Designing a nanobody against a Bacteroides RelE/ParE family toxin

Target, a type II toxin-antitoxin system toxin: MVKNISYTAEFTAEFKRLKKKYRSLEDDFLQLLKSLSENPIQGNSLPLQMRKVRMGIKSKGKGTRGGARVIIRYSIVDDILRFIYIYDKSEMGNVSTDFLSAILKEVDN

Starting nanobody: DVQLQASGGGSVQAGGSLRLSCVASQNIASFKSIGWYRQVPGSQRERVALIKKSVIEYAGSVEGRFTISRDNAKNSIYLQMNNLKPEDSAVYYCRAEKSSAYWGQGTQVTVSS

Modelled complex:
């Protein structure tokens, strides 16, 4: 179990928006959160020690390709799991490294 | 000098909910951090939930059950505690940091089996 869990303002805002769109989102995220709390080294590596993790969205329905993508960063030294951003794969294909880097600059302040 | 007034503690059975409130004497938007710690007798105070400028942080042991929020207009923060467990029993303190750290007086939470 990770010692601390952190959410950026950008993650929180987008999560709230997606929660209005998908009634299952909170339950879907709680399942992912449990998995990541037990094993934070998952998903595809990104620059700046971030990782991209897939998350299914149950209420998105049959035939929908992919669910959400969740951008995390885990500090093994501090044992902190940080949720950097979340996005709906149907709304956007990817997020830029520049955008994620700007978020990370605010986290360390 | 910042003054903090915590309230909302009480006794509940396991699985129950409580909502803690903390009112600050100054505009909470100017703080580096504000949040909740808890302490059982004989232990150090442990961080529960904290609002910082760019992030919200939780202890892993409360994530998914506790939610911190703020109301800047009322200079207040809240801790919604759901699915309470006996191990959540403690004195809960609000803490703010500006140039130095400031503590509220604490409010007792008791969760019985």
């Amino acid at each position: 179990m990770v010692k601390n869990i952190s959410y950026t303002a950008e993650f929180t805002a987008e999560f709230k928006r997606l929660k209005k769109k998908y009634r299952s989102l909170e339950d879907d995220f709680l399942q992912l959160l449990k998995s990541l709390s037990e094993n934070p080294i998952q998903g595809n590596s990104l620059p700046l020690q971030m990782r991209k993790v897939r998350m299914g969205i149950k209420s998105k329905g049959k035939g929908t390709r992919g669910g959400a993508r969740v951008i995390i960063r885990y500090s093994i030294v501090d044992d902190i799991l940080r949720f950097i951003y979340i996005y709906d794969k149907s709304e956007m294909g990817n997020v830029s490294t520049d955008f994620l880097s700007a978020i990370l600059k605010e986290v360390d302040n | 000098d910042v003054q903090l007034q915590a309230s909302g503690g009480g006794s509940v059975q396991a699985g129950g909910s409580l909502r803690l409130s903390c009112v600050a004497s100054q505009n909470i938007a100017s703080f580096k951090s504000i949040g909740w710690y808890r302490q059982v007798p004989g232990s150090q105070r442990e961080r529960v939930a904290l609002i910082k400028k760019s992030v919200i942080e939780y202890a892993g042991s409360v994530e998914g059950r506790f939610t911190i929020s703020r109301d800047n207009a009322k200079n207040s923060i809240y801790l919604q505690m759901n699915n309470l467990k006996p191990e959540d029993s403690a004195v809960y303190y609000c803490r703010a940091e500006k140039s130095s750290a400031y503590w509220g007086q604490g409010t007792q939470v008791t969760v019985s089996s």

The site centers on a target strand running from Asn4 to Tyr7. The nanobody's CDR2 lies alongside it, with binder Ser54, Ile56, Tyr58 and framework Gly60 making backbone hydrogen bonds to target Ala9, Tyr7, Ile5 and Lys3, respectively. Nearby are target Arg82, on another strand, and Glu106 and Val107, on a helix. Numbering is sequential along each chain, not by an antibody scheme.

All structures and outcomes here are computed predictions, with no lab measurement behind them. Each mutant is compared with the parent, the best design so far. Mutations are always in the binder, and the residues they contact are the target's.

1. Ile56 to Leu changes a residue whose backbone hydrogen bonds with Tyr7. The mutant ranks about the same, so the parent stays. Leucine keeps that bond, which needs no particular side chain, although binder Ser54 loses its contacts with Ala9 and Glu106.

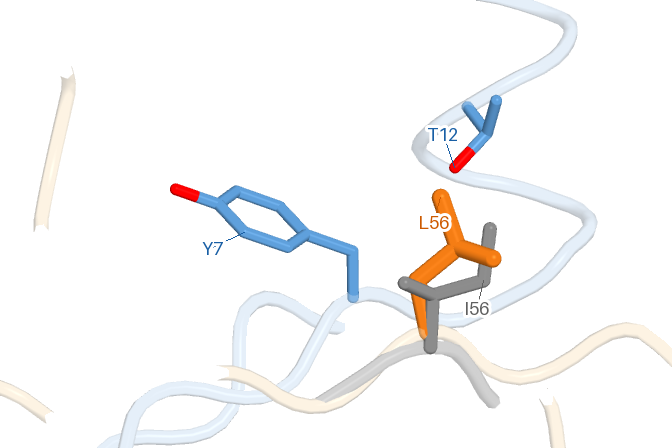
Ile56 to Leu near target Tyr7 and Thr12, with the old side chain gray, the new one orange and target residues blue. In every panel, a dashed line is a polar contact in that particular model; only those that persist from model to model count as bonds in the text.

2. Glu57 to Asp shortens a side chain that rests on Ser6 and forms a salt bridge with Arg82. Predicted affinity increases, and this becomes the parent. Aspartate gives up the salt bridge but hydrogen bonds to Ser6, suggesting that its shorter reach suits the adjacent strand.

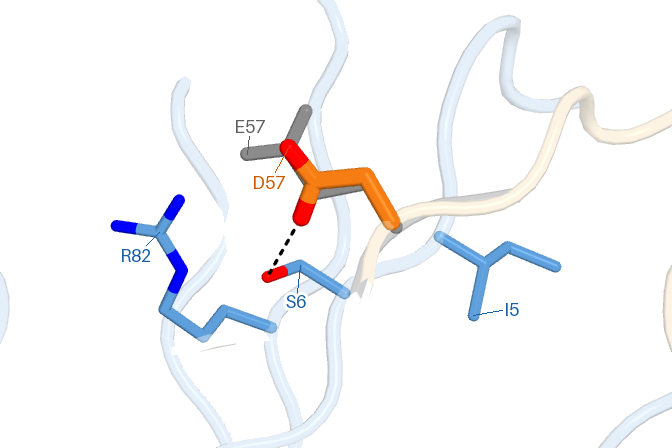
Glu57 to Asp beside target Ile5, Ser6 and Arg82.

3. Ser54 to Gln comes with Asp57 to Tyr. The serine bonds to the backbones of Ala9 and Glu106, and the aspartate to Ser6. The ranking holds level and the parent is kept. Tyrosine lies against Ser6 and Ile80, while glutamine only grazes the target and binder Val55 loses its contact with Val107. Gains and losses may cancel.

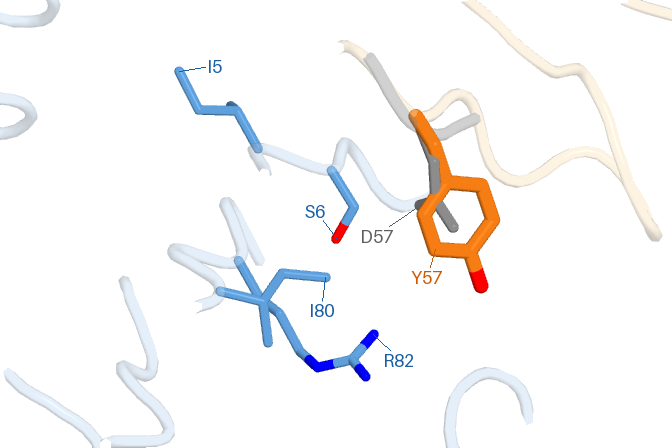
Asp57 to Tyr with target Ile5, Ser6, Ile80 and Arg82.

4. Ser54 to Thr, Ile56 to Val and Asp57 to Glu alter residues that bond to Ala9 and Glu106, to Tyr7, and to Ser6, respectively. This mutant ranks lower. The backbone bonds to Ala9 and Tyr7 survive, but the Glu106 contacts and the Ser6 hydrogen bond go. Undoing the gain from Asp57 probably contributes.

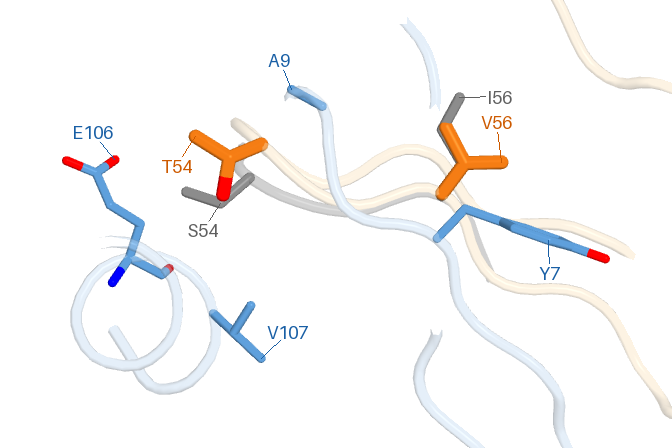
Ser54 to Thr and Ile56 to Val near target Tyr7, Ala9, Glu106 and Val107.

5. Tyr58 to Phe removes the hydroxyl from a residue that pairs with the Ile5 backbone and leans on Tyr7. The mutant ranks higher and takes over as parent. Both contacts remain, so the ring seems sufficient, and a less polar one may sit more comfortably here.

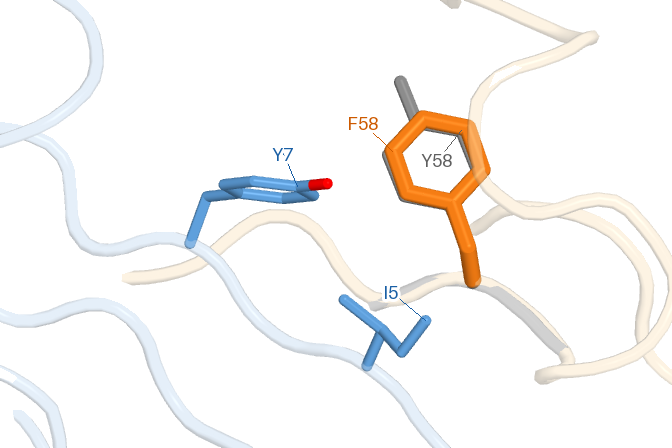
Tyr58 to Phe beside target Ile5 and Tyr7.

6. Ala59 to Pro replaces a residue that just brushes Lys3 and Asn4. Predicted affinity decreases sharply, and the nanobody can no longer be placed with confidence. Proline restricts the backbone, which this particular sequence may not accommodate, but there are no reliable contacts to check.

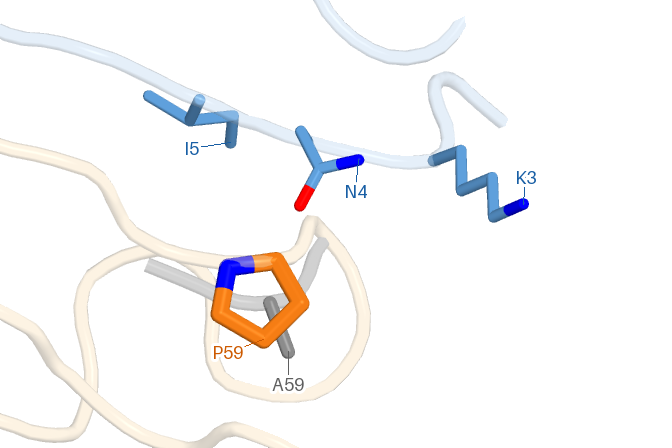
Ala59 to Pro, laid onto the parent's pose, near target Lys3, Asn4 and Ile5.

7. Ser54 to Asp, Ile56 to Trp and Ala59 to Ser change the residues bonded to Ala9 and Glu106, paired with Tyr7, and skimming Lys3 and Asn4. The mutant ranks far lower, and its position on the target is uncertain. An acid near Glu106 and a bulky ring near Tyr7 are both plausible causes.

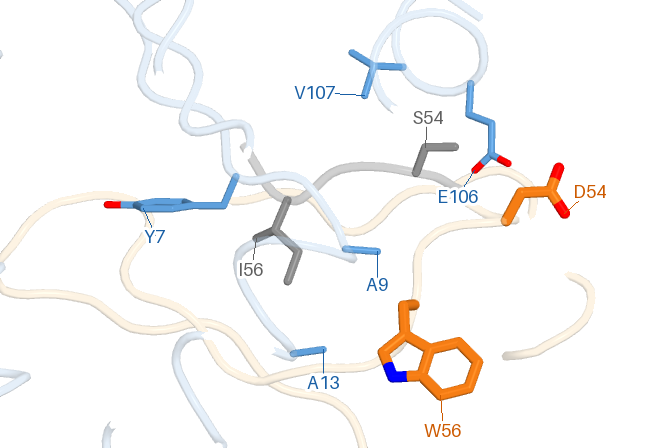
Ile56 to Trp and Ser54 to Asp, laid onto the parent's pose, near target Tyr7, Ala9 and Glu106.

8. Asp57 to Tyr and Ala59 to Pro combine changes to the Ser6 hydrogen bond and the light contact with Lys3 and Asn4. Predicted affinity increases, and both mutations carry forward. Tyrosine covers Ser6 and Ile80, proline still touches little, and binder Ser54 loses its hydrogen bonds. Only Tyr57 separates this from mutant 6, so the effect of proline appears to depend on its neighbor.

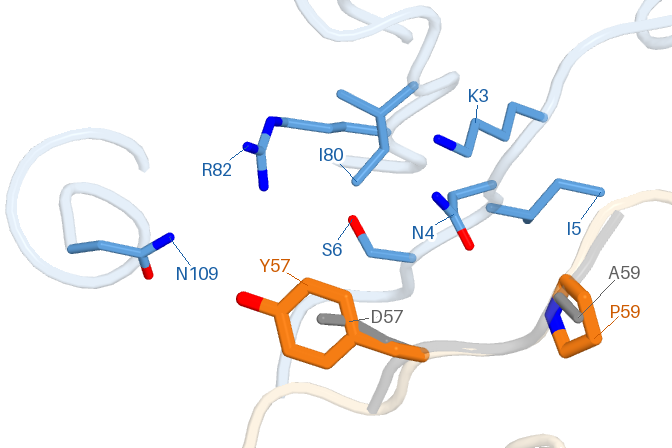
Asp57 to Tyr and Ala59 to Pro along target Lys3 to Ser6, with Ile80 and Arg82.

9. Ile56 to Tyr puts a ring on the residue paired with the Tyr7 backbone. It ranks lower. The pairing persists, the ring adds packing on Tyr7 and Thr12, and binder Ser54 regains its bond to Ala9. These gains do not explain the decline, though the bulk may be awkward to fit.

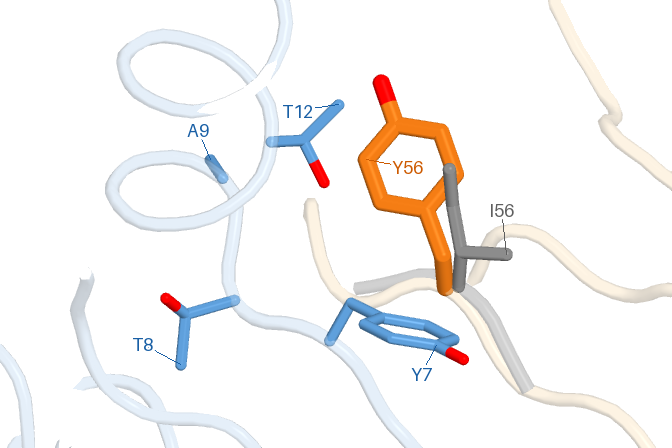
Ile56 to Tyr with target Tyr7, Thr8, Ala9 and Thr12.

10. Val55 to Asn, Phe58 to Leu and Pro59 to Met replace the ring against Tyr7 and residues that lightly touch the strand from Lys3 to Tyr7. Predicted affinity decreases steeply. Asparagine bonds to the Ala9 and Glu106 backbones, binder Lys52 forms a salt bridge with Asp108, and binder Glu63 reaches Ile5 and Tyr7. Leucine, however, does not pack on Tyr7, and losing the ring or the proline may outweigh the additions.

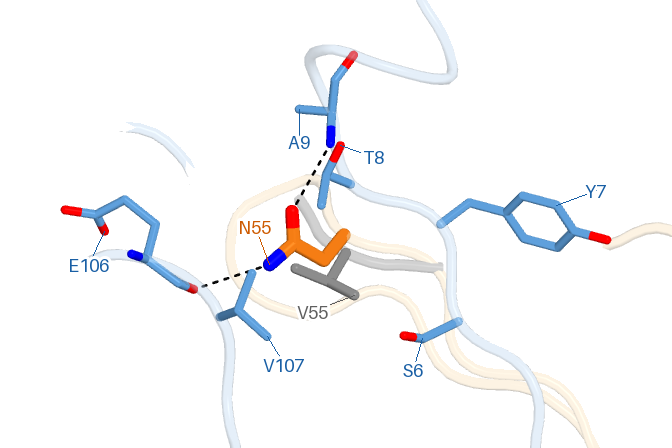
Val55 to Asn among target Ser6 to Ala9, Glu106 and Val107.

11. Pro59 to Gln frees the backbone at a residue that barely meets Lys3 and Asn4. The mutant ranks much lower. Glutamine touches just as little, while binder Glu63 now packs on Ile5 and Leu33. Proline's value in this parent probably lies in shaping the backbone.

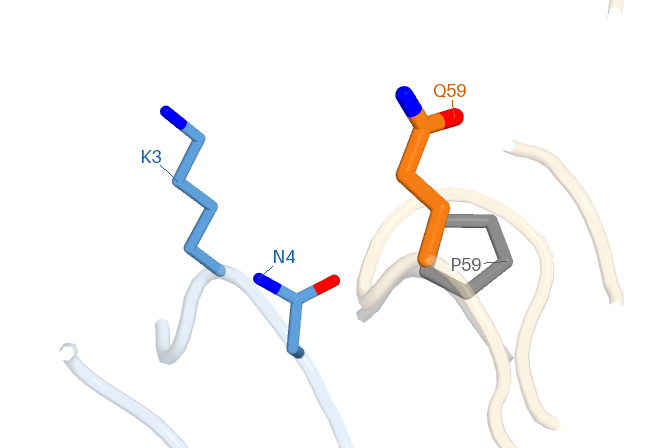
Pro59 to Gln beside target Lys3 and Asn4.

12. Ser54 to Gly and Ile56 to Phe change a residue now only skimming Tyr7 to Ala9 and the backbone partner of Tyr7. Predicted affinity decreases. Glycine makes a backbone bond with Ala9, and phenylalanine packs on Tyr7 and Thr12. The result echoes mutant 9, though glycine's flexibility could also be responsible.

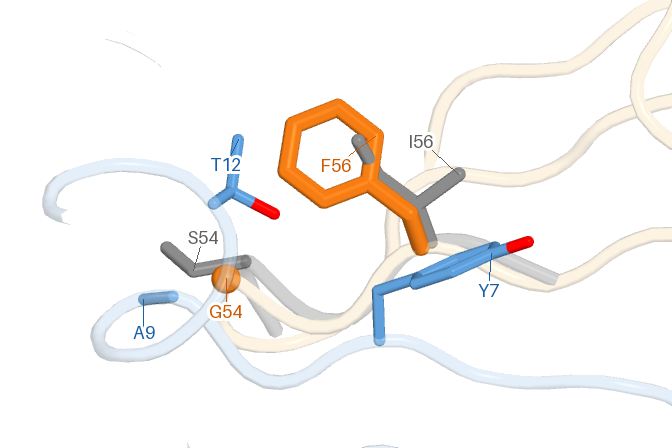
Ile56 to Phe and Ser54 to Gly near target Tyr7, Ala9 and Thr12.

13. Tyr57 to Thr and Phe58 to Ser remove the rings lying on Ser6 and Ile80 and on Tyr7. This mutant ranks far below the parent. Threonine touches Asn4 instead, and serine keeps only the Ile5 backbone bond. Lost packing is the likely cost, but this mutant cannot show which ring matters more.

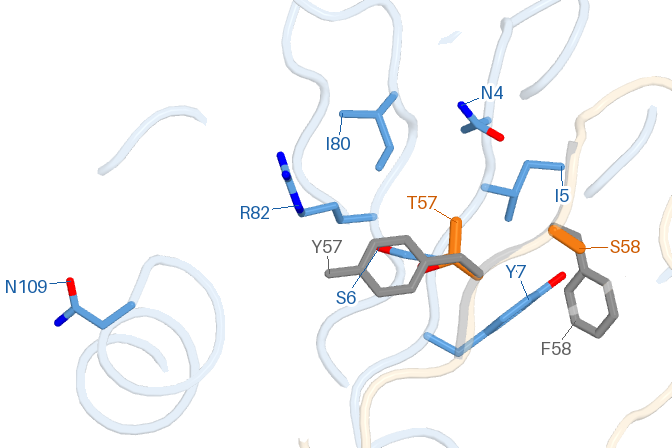
Tyr57 to Thr and Phe58 to Ser along target Asn4 to Tyr7, with Ile80 and Arg82.

14. Ser54 to Pro stiffens a position in slight contact with Tyr7, Thr8 and Ala9. Predicted affinity decreases greatly, and no dependable complex emerges. Proline lacks a backbone NH and limits how the chain can turn, either of which could disturb CDR2.

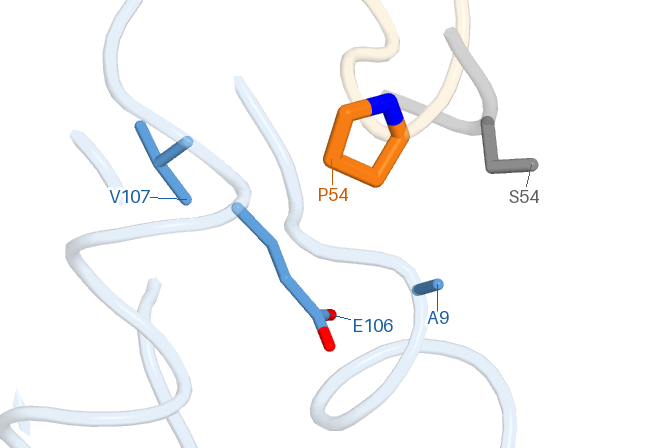
Ser54 to Pro, laid onto the parent's pose, near target Ala9, Glu106 and Val107.

15. Ser54 to Arg, Val55 to Ile and Ile56 to Thr change two residues loosely touching the stretch from Ser6 to Ala9, plus the backbone partner of Tyr7. The mutant ranks higher and becomes the parent. Arginine bonds to and packs on Ala9 and forms a salt bridge with Glu106. Isoleucine reaches Val107, and threonine keeps the Tyr7 pairing. Matching charge and nonpolar packing at the helix may both help, but no mutation is tested alone.

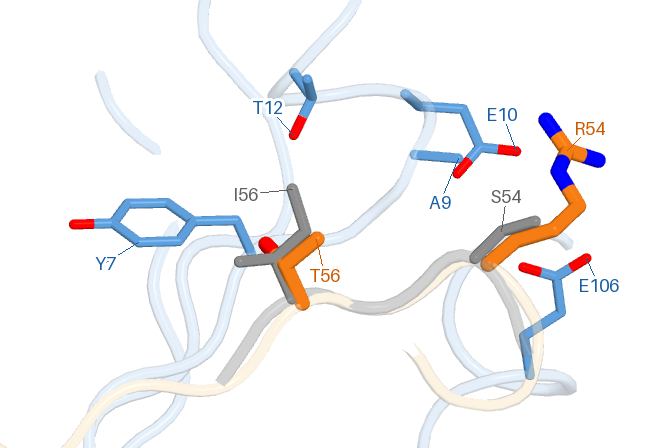
Ser54 to Arg and Ile56 to Thr with target Tyr7, Ala9, Glu10, Thr12 and Glu106.

16. Phe58 to Tyr and Pro59 to Asp alter the ring on Tyr7 and the residue grazing Lys3 and Asn4. The mutant ranks lower. Those contacts persist, while binder Ile55 picks up Thr8 and binder Glu63 bonds to Ser37. Mutants 5 and 11 suggest that both the restored hydroxyl and the missing proline could cost something.

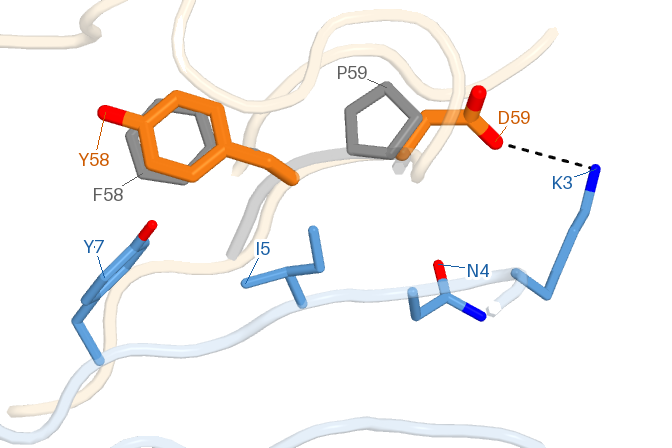
Phe58 to Tyr and Pro59 to Asp near target Lys3, Asn4, Ile5 and Tyr7.

17. Tyr57 to Thr, now alone, removes the ring covering Ser6 and Ile80. Predicted affinity is essentially unchanged, and the parent stays. Threonine packs on Asn4 and Ser6, and binder Ile55 trades Val107 for Thr8. This points to Ser58 as the larger problem in mutant 13, although the parents differ.

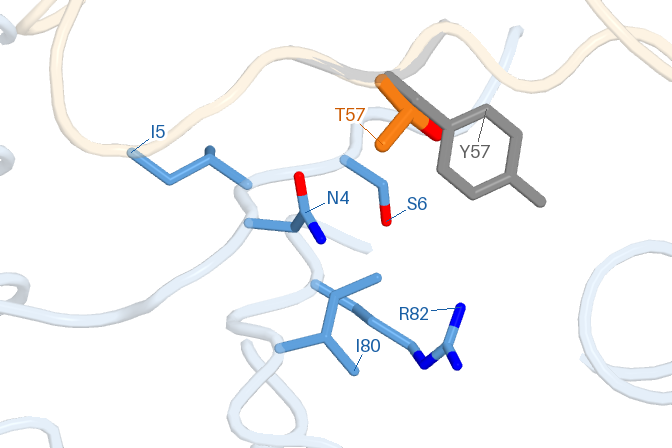
Tyr57 to Thr among target Asn4, Ile5, Ser6, Ile80 and Arg82.

18. Pro59 to Gln revisits the light contact with Lys3 and Asn4 in the current parent. The ranking falls a long way. Glutamine barely engages the target, and new contacts from binder Ile55 to Thr8 and binder Glu63 to Ile5 and Tyr7 do not compensate. Backbone shape is again the likely explanation.

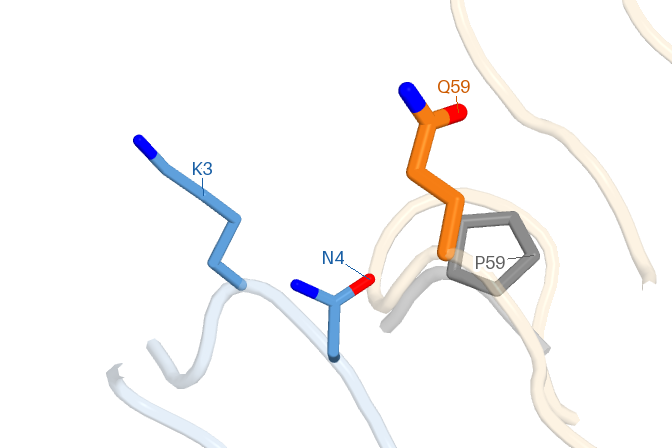
Pro59 to Gln next to target Lys3 and Asn4.

The best design overall is mutant 15, carrying Arg54, Ile55, Thr56, Tyr57, Phe58 and Pro59. It ranks far higher than the start, with a confidently predicted interface.

Final nanobody: DVQLQASGGGSVQAGGSLRLSCVASQNIASFKSIGWYRQVPGSQRERVALIKKRITYFPGSVEGRFTISRDNAKNSIYLQMNNLKPEDSAVYYCRAEKSSAYWGQGTQVTVSS

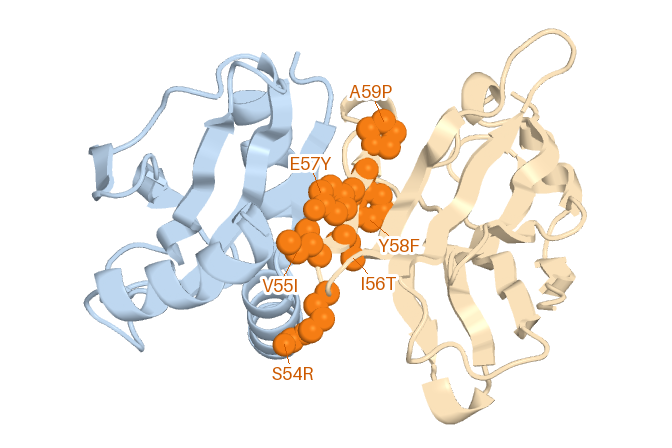
The final complex, with the target pale blue, the binder pale orange and side chains that differ from the start as orange spheres.

For this target, the predictions favor a binder that pairs backbone to backbone, with positions 54, 56, 58 and 60 meeting target Ala9, Tyr7, Ile5 and Lys3. They favor an aromatic ring at 58 against target Tyr7, preferably phenylalanine, and a modest side chain at 56. Arginine at 54 and isoleucine at 55, facing target Glu106 and Val107, do well as a set with Thr56. Position 57 takes tyrosine or threonine against target Ser6 and needs no salt bridge to target Arg82. Position 59 favors proline when 57 is tyrosine, despite touching little.

The changes to avoid are proline at 54, aromatic rings at 56, losing the ring at 58, pairing Pro59 with Asp57, and replacing Pro59 once Tyr57 is in place. Extra contacts alone are a poor guide to predicted affinity here.